Designing a minibinder for ribosomal protein bL25

How does a small helical protein grip a surface that is both positively charged and greasy? This site on the target, large ribosomal subunit protein bL25, mixes arginines and lysines with valine, leucine, isoleucine and methionine, so covering its nonpolar patches means also accommodating its charges.

Target sequence: MATTIKLEGEARSEFGKGVARRLRVANKIPATIYAGGEEPAFVTLPMRETTLALRHTNALFTIAFDGNTKMAVVKDVQKNPVKRIIEHVDFLEVKAGEKIDVEVPVFVEGTPKGAAVAFVDIQELKVRADVANLPEKIVVSVEGLTDGTKVFAKDVVLPEGVELDVEDPEESVVTVEVPEDASESTAAPEAAAPAADAAAPAADAK

Starting binder: PHPNFNVEYFAEEAMREFYEYYEMEYEENGGEEFSREETLGLMFSYMYNFSFFKGFSEEEMEELERELIRVLQ

Computed backbone of the complex, before any changes:
């Protein structure tokens, strides 16, 4: 199910690093809403609501400011590399009924047969979908799959109304295989590749 | 929601993470001290963005916000 999020913002007319700092202290995030062929809208957004909303991948935003309302998707999130705080958000305005290309994180569920394990070869899969039906994740089942099985991009089950939009549909997305050796001499694939649920989440705090 | 949520523990973690960057914030502020309200605002900005808060529900975040306000008053 696509996630739709409503944010209330304010138009902004001041720019620069001093303004950005003051906005951060006031718990606001500067943002830009790009519209194809038109001048972008410059807004500030509430930091709490925006940061929580940005946890959703491919969410559809409805941003209200100065009596205007724009539908948009996230184009880019600019984070401070040291402090890891959000400094700016770029949005791309979209229209109802429009189809767009988005990258969707790939997750694995299920248990392969025997000693086999699943490796996620591609972390994100490019798809095309209506802006009201953007998937947040793609789940690939590996339940009962045997050693040597590959799930190709063309064979991934996509939600209704979502179309694959990759350059090579025969590219492997998930590989199921028995690790050659679980000892330290083959540590790279097995020691670093836990079950697929671990492949998506960053190691927060832990 | 976080499986082992403890509001007091995670509020202390948020404060610890914020104070790791306090000198940097101070320098960026032109070497001027922050008011209590400004300090709380900065602490919230770090709390919202730190990855260890990523798994918290909105209600858990509200509890953390209230605890931070209580501790810093």
């Amino acid at each position: 199910m696509a996630t739709t999020i409503k944010l209330e913002g304010e138009a902004r007319s001041e720019f620069g690093k001093g303004v950005a700092r003051r906005l951060r202290v006031a718990n606001k995030i500067p943002a830009t809403i790009y519209a194809g062929g038109e001048e972008p809208a410059f807004v500030t957004l509430p930091m709490r609501e925006t940061t929580l909303a940005l946890r959703h991948t491919n969410a559809l935003f409805t941003i209200a400011f100065d009596g205007n309302t724009k539908m948009a998707v996230v184009k880019d999130v600019q984070k401070n590399p040291v402090k890891r705080i959000i400094e700016h958000v770029d949005f791309l305005e979209v229209k109802a009924g429009e189809k767009i290309d988005v990258e969707v994180p790939v997750f694995v569920e299920g248990t392969p047969k025997g000693a086999a394990v699943a490796f996620v070869d591609i972390q994100e899969l490019k798809v095309r979908a209506d802006v009201a039906n953007l998937p947040e994740k793609i789940v690939v089942s590996v339940e009962g799959l045997t050693d040597g099985t590959k799930v190709f991009a063309k064979d991934v089950v996509l939600p209704e109304g979502v179309e694959l939009d990759v350059e090579d549909p025969e590219e492997s997305v998930v590989t199921v295989e028995v690790p050659e050796d679980a000892s330290e001499s083959t540590a790279a694939p097995e020691a670093a590749a836990p079950a697929a649920d671990a492949a998506a989440p960053a190691a927060d705090a832990k | 929601p976080h499986p082992n949520f403890n509001v007091e523990y995670f509020a202390e973690e948020a404060m610890r993470e914020f104070y790791e960057y306090y000198e940097m914030e101070y320098e960026e502020n032109g070497g001027e001290e922050f008011s209590r309200e400004e300090t709380l605002g900065l602490m919230f900005s770090y709390m919202y963005n730190f990855s260890f808060f990523k798994g918290f529900s909105e209600e858990e975040m509200e509890e953390l916000e209230r605890e931070l306000i209580r501790v810093l008053q």

All structures and binding outcomes here are computed, and none is measured experimentally. Each trial makes replacements in the parent sequence, the best binder so far, and they carry forward only if predicted affinity increases.

Trial 1. What follows from Y48Q and F52N in helix 2, with E58S in helix 3?

Prediction: Affinity increases greatly, and this becomes the parent sequence. Binder Phe52 has no stable partner, whereas Asn52 rests against target Thr51 and hydrogen-bonds to Arg55. Gln48 keeps target Met47 and Arg48 but gives up Thr51, and position 58 stays peripheral. The new hydrogen bond may help, but no replacement is tested alone.

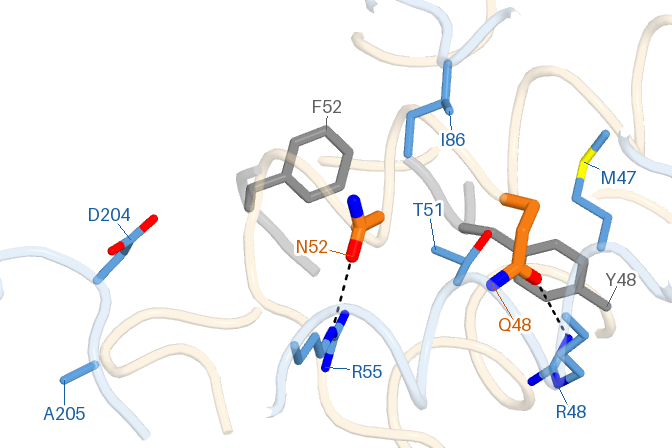
Y48Q and F52N near target Met47, Arg48, Thr51 and Arg55, with old side chains gray, new ones orange and target residues blue. Throughout, dashed lines are the polar contacts of just the one model drawn; only those that persist from model to model count as bonds in the text.

Trial 2. What do Q48Y, F53M and S58E do together?

Prediction: Affinity is essentially unchanged, so the parent sequence stays. Glu58 gains a salt bridge to target Arg48, while Met53 loses the phenylalanine's packing against target Lys79, Arg84, Ile85 and Ile86. Gains and losses may cancel.

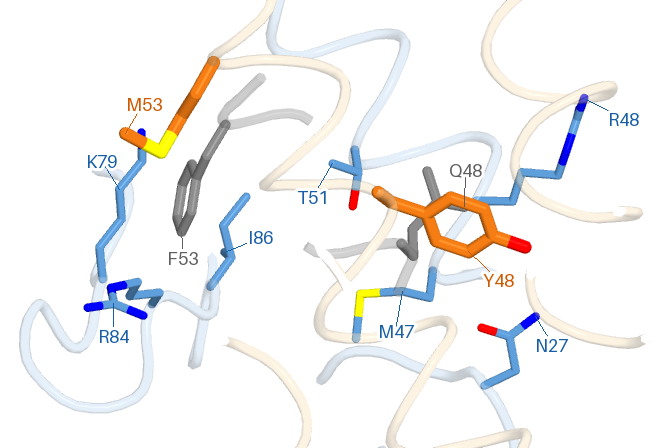
Q48Y and F53M near target Met47, Arg48, Lys79 and Arg84.

Trial 3. How does helix 2 respond to Y46I, N49Y and F53P?

Prediction: Affinity decreases sharply, and no reliable binding arrangement emerges. All three original residues touch target Ile85, and binder Asn49 hydrogen-bonds to the backbone of target Ile86. Tyrosine may be too large for that role, and proline may distort the helix.

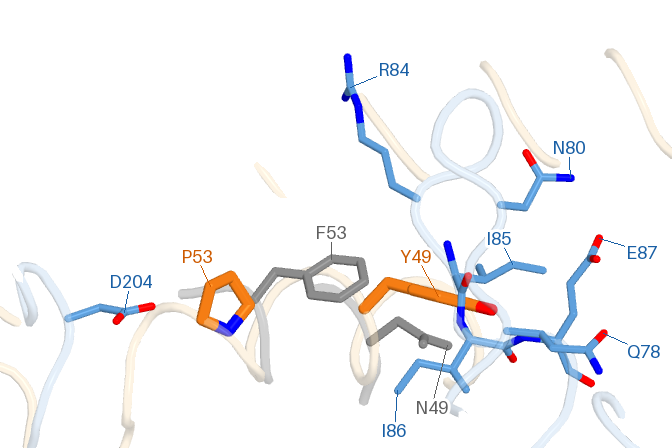
N49Y and F53P laid onto the earlier pose, near target Arg84, Ile85 and Ile86.

Trial 4. What about Y46E and F53H in helix 2, with E65A in helix 3?

Prediction: Affinity decreases greatly, leaving the binder's placement uncertain. More polar side chains replace the aromatics against target Ile85, and alanine cannot keep Glu65's salt bridge to target Arg48. Either loss could matter.

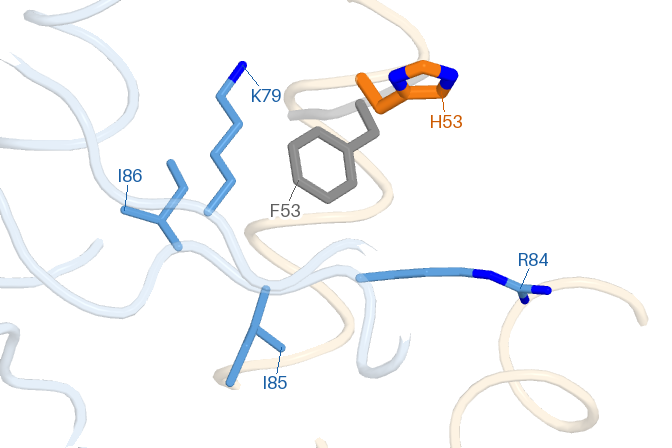
F53H laid onto the earlier pose, near target Lys79, Arg84, Ile85 and Ile86.

Trial 5. Suppose helix 2 takes G41F, and helix 3 takes M61V and E65W?

Prediction: A large decrease in affinity follows, with no dependable pose. Binder Gly41 lies close to target Arg24, Val25 and Asn27, where a ring may not fit. Valine shortens the side chain that covers target Arg48 and Leu52, and tryptophan removes a charge paired with Arg48.

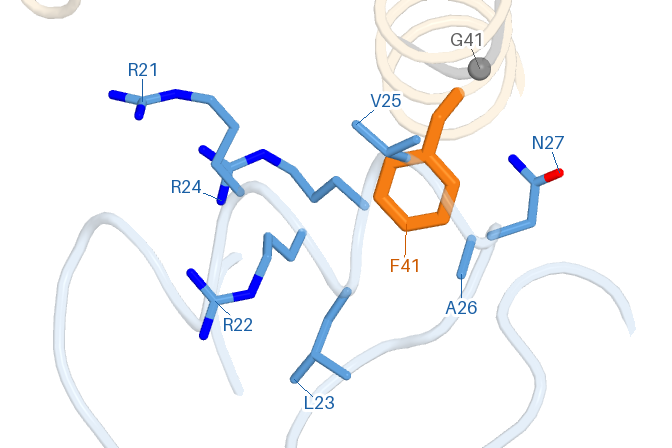
G41F laid onto the earlier pose, near target Arg24, Val25 and Asn27.

Trial 6. How do E20L in helix 1, Q48M in helix 2 and the loop replacement F56D fare?

Prediction: Affinity decreases steeply, and the complex is unresolved. In the parent sequence, Glu20 pairs with target Arg84, Gln48 lies against Met47 and Arg48, and Phe56's backbone bonds to Arg55. Leucine forfeits the salt bridge, and aspartate might reshape the loop.

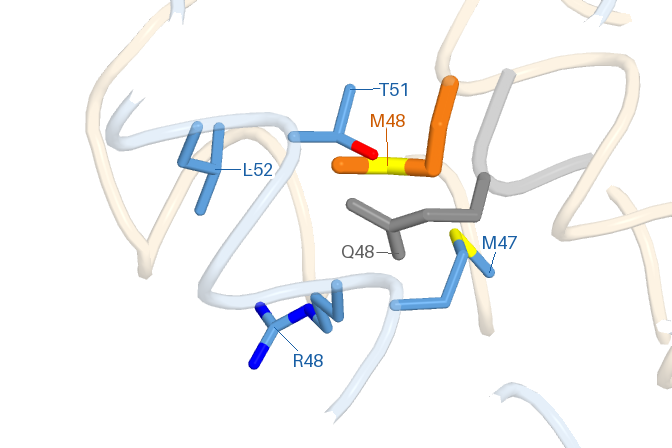
Q48M near target Met47, Arg48, Thr51 and Leu52.

Trial 7. What comes of E25D in helix 1, with F53M and the nearby loop replacement G55M?

Prediction: Affinity decreases greatly, without a trustworthy pose. Binder Glu25 forms salt bridges with target Arg21, Arg24 and Lys83, which the shorter aspartate may struggle to reach. Losing flexible Gly55 beside target Arg55 could also hurt. F53M, tolerated in trial 2, is a weaker suspect.

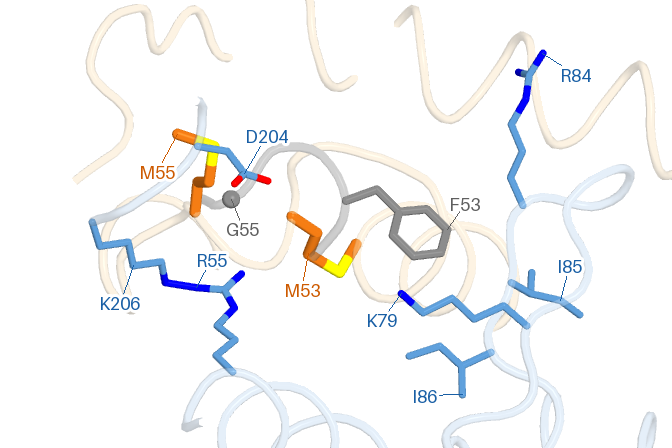
F53M and G55M laid onto the earlier pose, near target Arg55, Lys79 and Ile85.

Trial 8. What happens with Y21F in helix 1, plus F53P and F56Y?

Prediction: There is a large decrease in affinity, and placement is unreliable. Binder Tyr21 lies against target Lys83 and Ile85 and hydrogen-bonds to Arg24. Phenylalanine keeps the ring without its hydroxyl, although proline in helix 2 could equally explain the result.

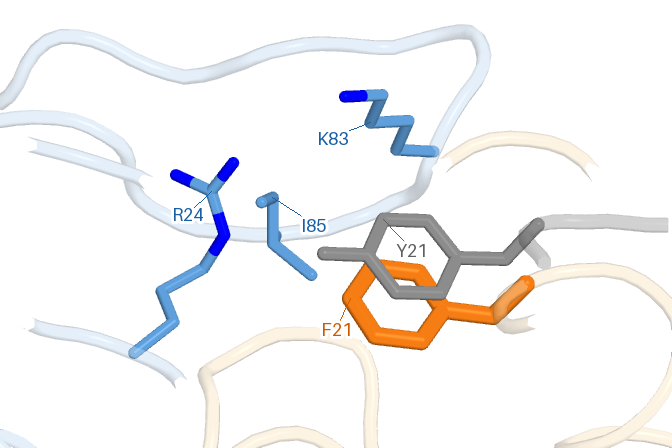
Y21F near target Arg24, Lys83 and Ile85.

Trial 9. Where do E17D in helix 1 and Q48R and N49D in helix 2 lead?

Prediction: Affinity decreases sharply, and the binder docks differently. Position 17 loses its salt bridge to target Arg84. Binder Arg48 now pairs with target Asp76 and Asp90, while Asp49 leaves target Ile85 and Ile86 for Arg12, Phe15 and His88. These new charge pairs apparently cannot substitute for the original fit.

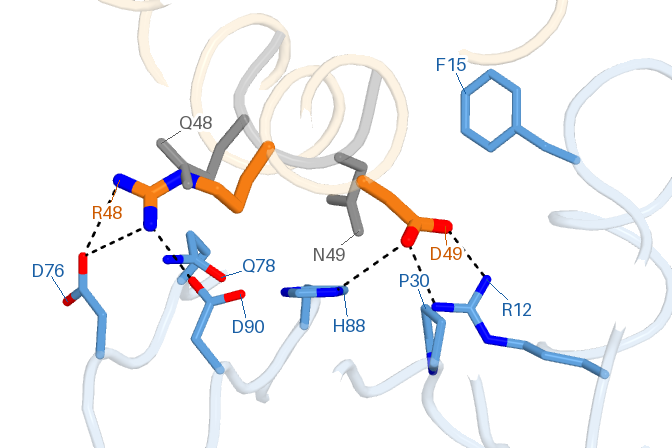
N49D and Q48R near target Arg12, Asp76, His88 and Asp90, with the old binder laid onto the new pose.

Trial 10. What results from E17I and M24Q in helix 1, with E62L in helix 3?

Prediction: Affinity decreases greatly, with no convincing complex. Isoleucine cannot pair with target Arg84, and glutamine probably suits target Val82 and Lys83 less than the nonpolar methionine does. Binder Glu62 only grazes target Arg48, so it has less to lose.

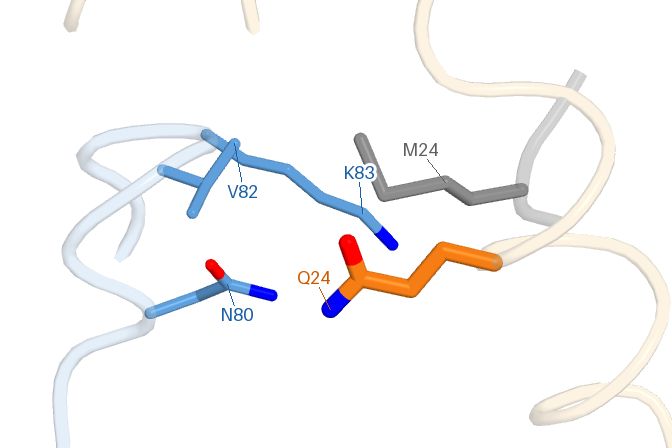
M24Q near target Asn80, Val82 and Lys83.

Trial 11. How does helix 2 respond to Q48Y, N52F and F53M?

Prediction: Affinity increases, making this the parent sequence. Phe52 trades asparagine's hydrogen bond for packing across target Thr51, Leu54, Arg55, Lys79 and Ile86. Met53 retains target Lys79 and Ile85, and Tyr48 keeps Met47 and Arg48. Since Phe52 lacks stable contacts in the starting binder, a slimmer neighbor at 53 may be what lets it settle.

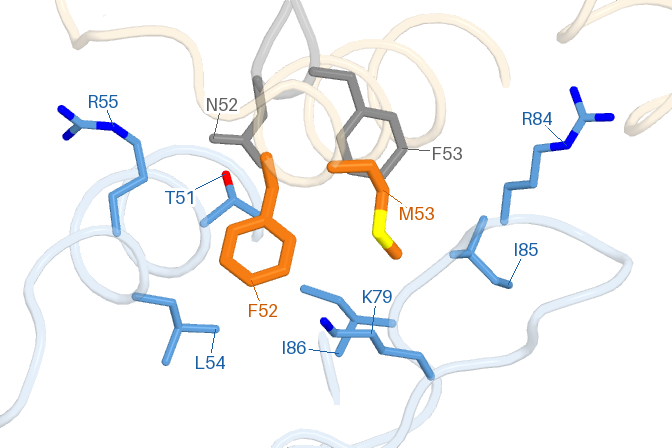
N52F and F53M near target Thr51, Leu54, Arg55, Lys79, Ile85 and Ile86.

Trial 12. What about H2N near the amino terminus, with Y48F and N49Y?

Prediction: Affinity decreases steeply, and the pose is uncertain. Binder His2 makes no lasting contact and Phe48 retains a ring, so suspicion falls on Asn49, whose small amide bonds to the backbone of target Ile86.

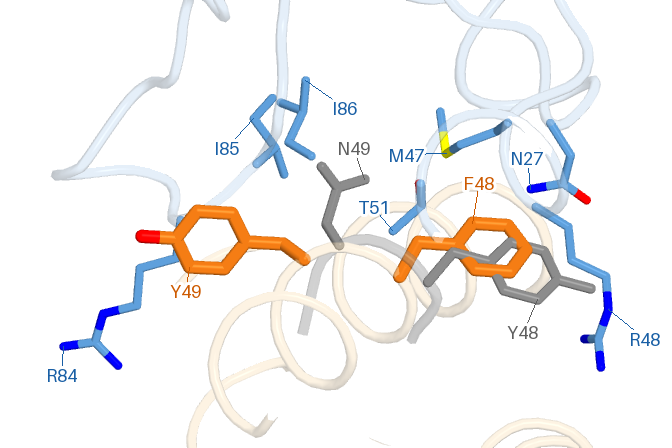
Y48F and N49Y near target Met47, Arg48, Ile85 and Ile86.

Trial 13. Suppose helix 1 takes N29D, and helix 2 takes G41L and N49V?

Prediction: A large decrease in affinity results, without reliable docking. Leucine may crowd the spot where Gly41's backbone bonds to target Asn27, and valine's side chain cannot hydrogen-bond to target Ile86. Binder Asn29 only brushes target Arg21.

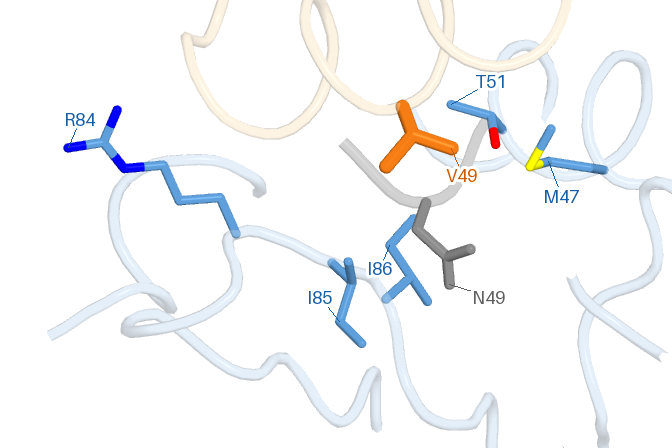
N49V near target Met47, Ile85 and Ile86.

Trial 14. What do E17Q, M53P and M61L, one in each helix, do?

Prediction: Affinity decreases greatly. Gln17 loses the salt bridge to target Arg84, and Pro53 releases target Lys79 and Ile85. Leu61 still covers target Arg48 and Leu52, making the other replacements likelier causes.

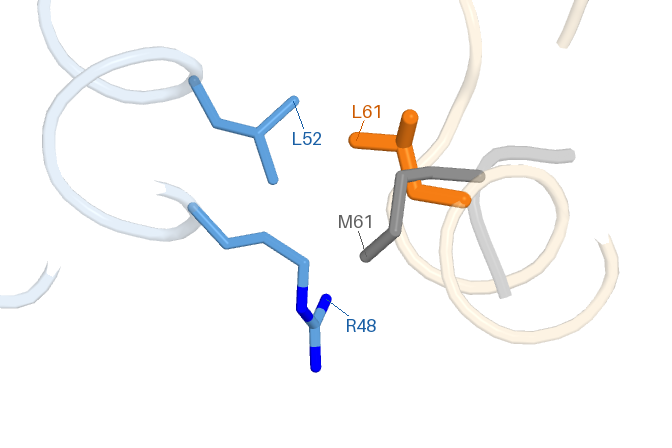
M61L near target Arg48 and Leu52, with the old binder laid onto the new pose.

Trial 15. How do E25K, E38S and E65D, again spanning the helices, fare?

Prediction: Affinity decreases sharply, and no clear pose remains. Lys25 puts a positive charge where target Arg21, Arg24 and Lys83 would probably repel it. The other replacements shorten side chains that reach target Val25 and Arg48.

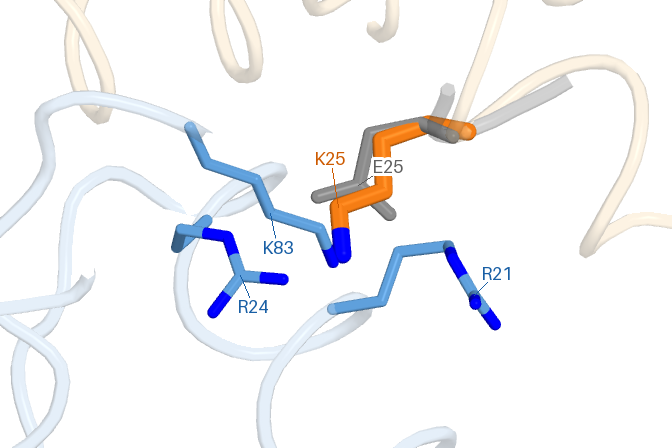
E25K laid onto the earlier pose, near target Arg21, Arg24 and Lys83.

Trial 16. What follows from Y21F and E25S in helix 1, with L42K in helix 2?

Prediction: The decrease in affinity is large, and the arrangement is in doubt. Target Arg24 stands to lose its hydrogen bond from Tyr21 and its salt bridge from Glu25, while its nonpolar neighbor, binder Leu42, turns positive.

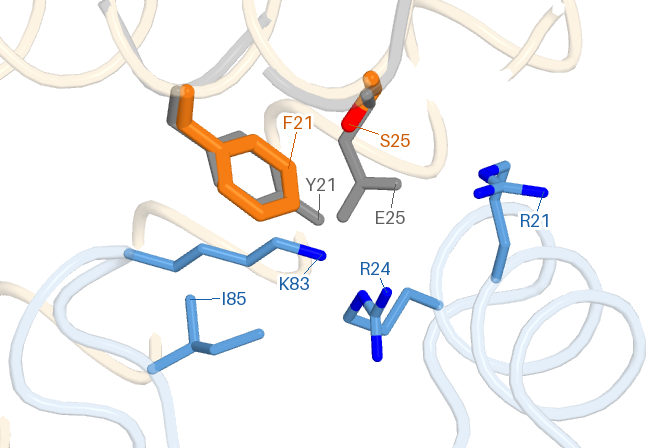
Y21F and E25S laid onto the earlier pose, near target Arg21, Arg24, Lys83 and Ile85.

Trial 17. What happens with E17L, G41A and Y48F?

Prediction: Affinity decreases. Leu17 loses the salt bridge to target Arg84, and Ala41 touches target Val25 instead of bonding to Asn27. Phe48 keeps target Met47 and Arg48 and adds Thr51, so the lost polar contacts seem the likelier cause.

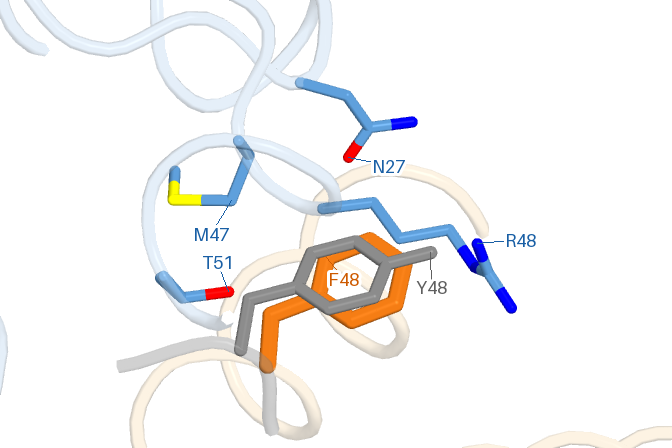
Y48F near target Met47, Arg48 and Thr51.

The best design overall comes from trial 11: PHPNFNVEYFAEEAMREFYEYYEMEYEENGGEEFSREETLGLMFSYMYNFSFMKGFSSEEMEELERELIRVLQ

Its predicted affinity is far above the starting binder's, and its interface is modelled with confidence. Because positions 48 and 52 revert, only F53M and E58S distinguish it from the start.

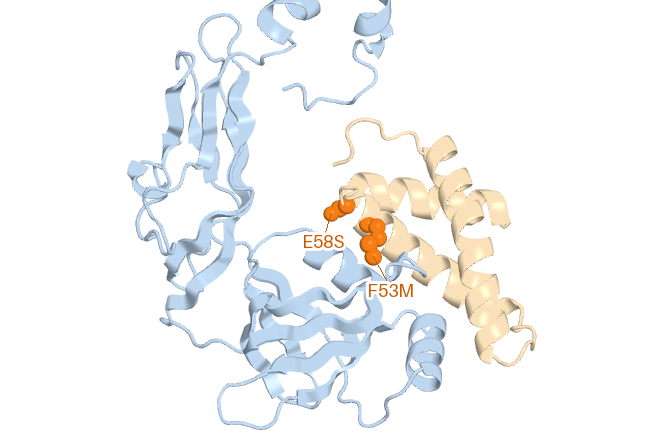
The final complex, with the target pale blue, the binder pale orange and side chains that differ from the start as orange spheres.

The predictions favor glutamates facing the target's positive charges: binder position 17 at Arg84, 25 and 28 around Arg21 and Lys83, and 62 and 65 at Arg48. They favor aromatic or nonpolar packing from binder Tyr21, Met24, Leu42, Tyr46, Tyr48 and Met61, with Phe52 beside a flexible Met53 and a small Ser58 against target Leu52. Binder Gly41 and Asn49 supply close hydrogen bonds to target Asn27 and Ile86. Although grouped replacements leave individual causes uncertain, the predictions argue against bulk at 41, replacing Asn49, proline at 53, and shortening or removing the acids at 17, 25 and 65.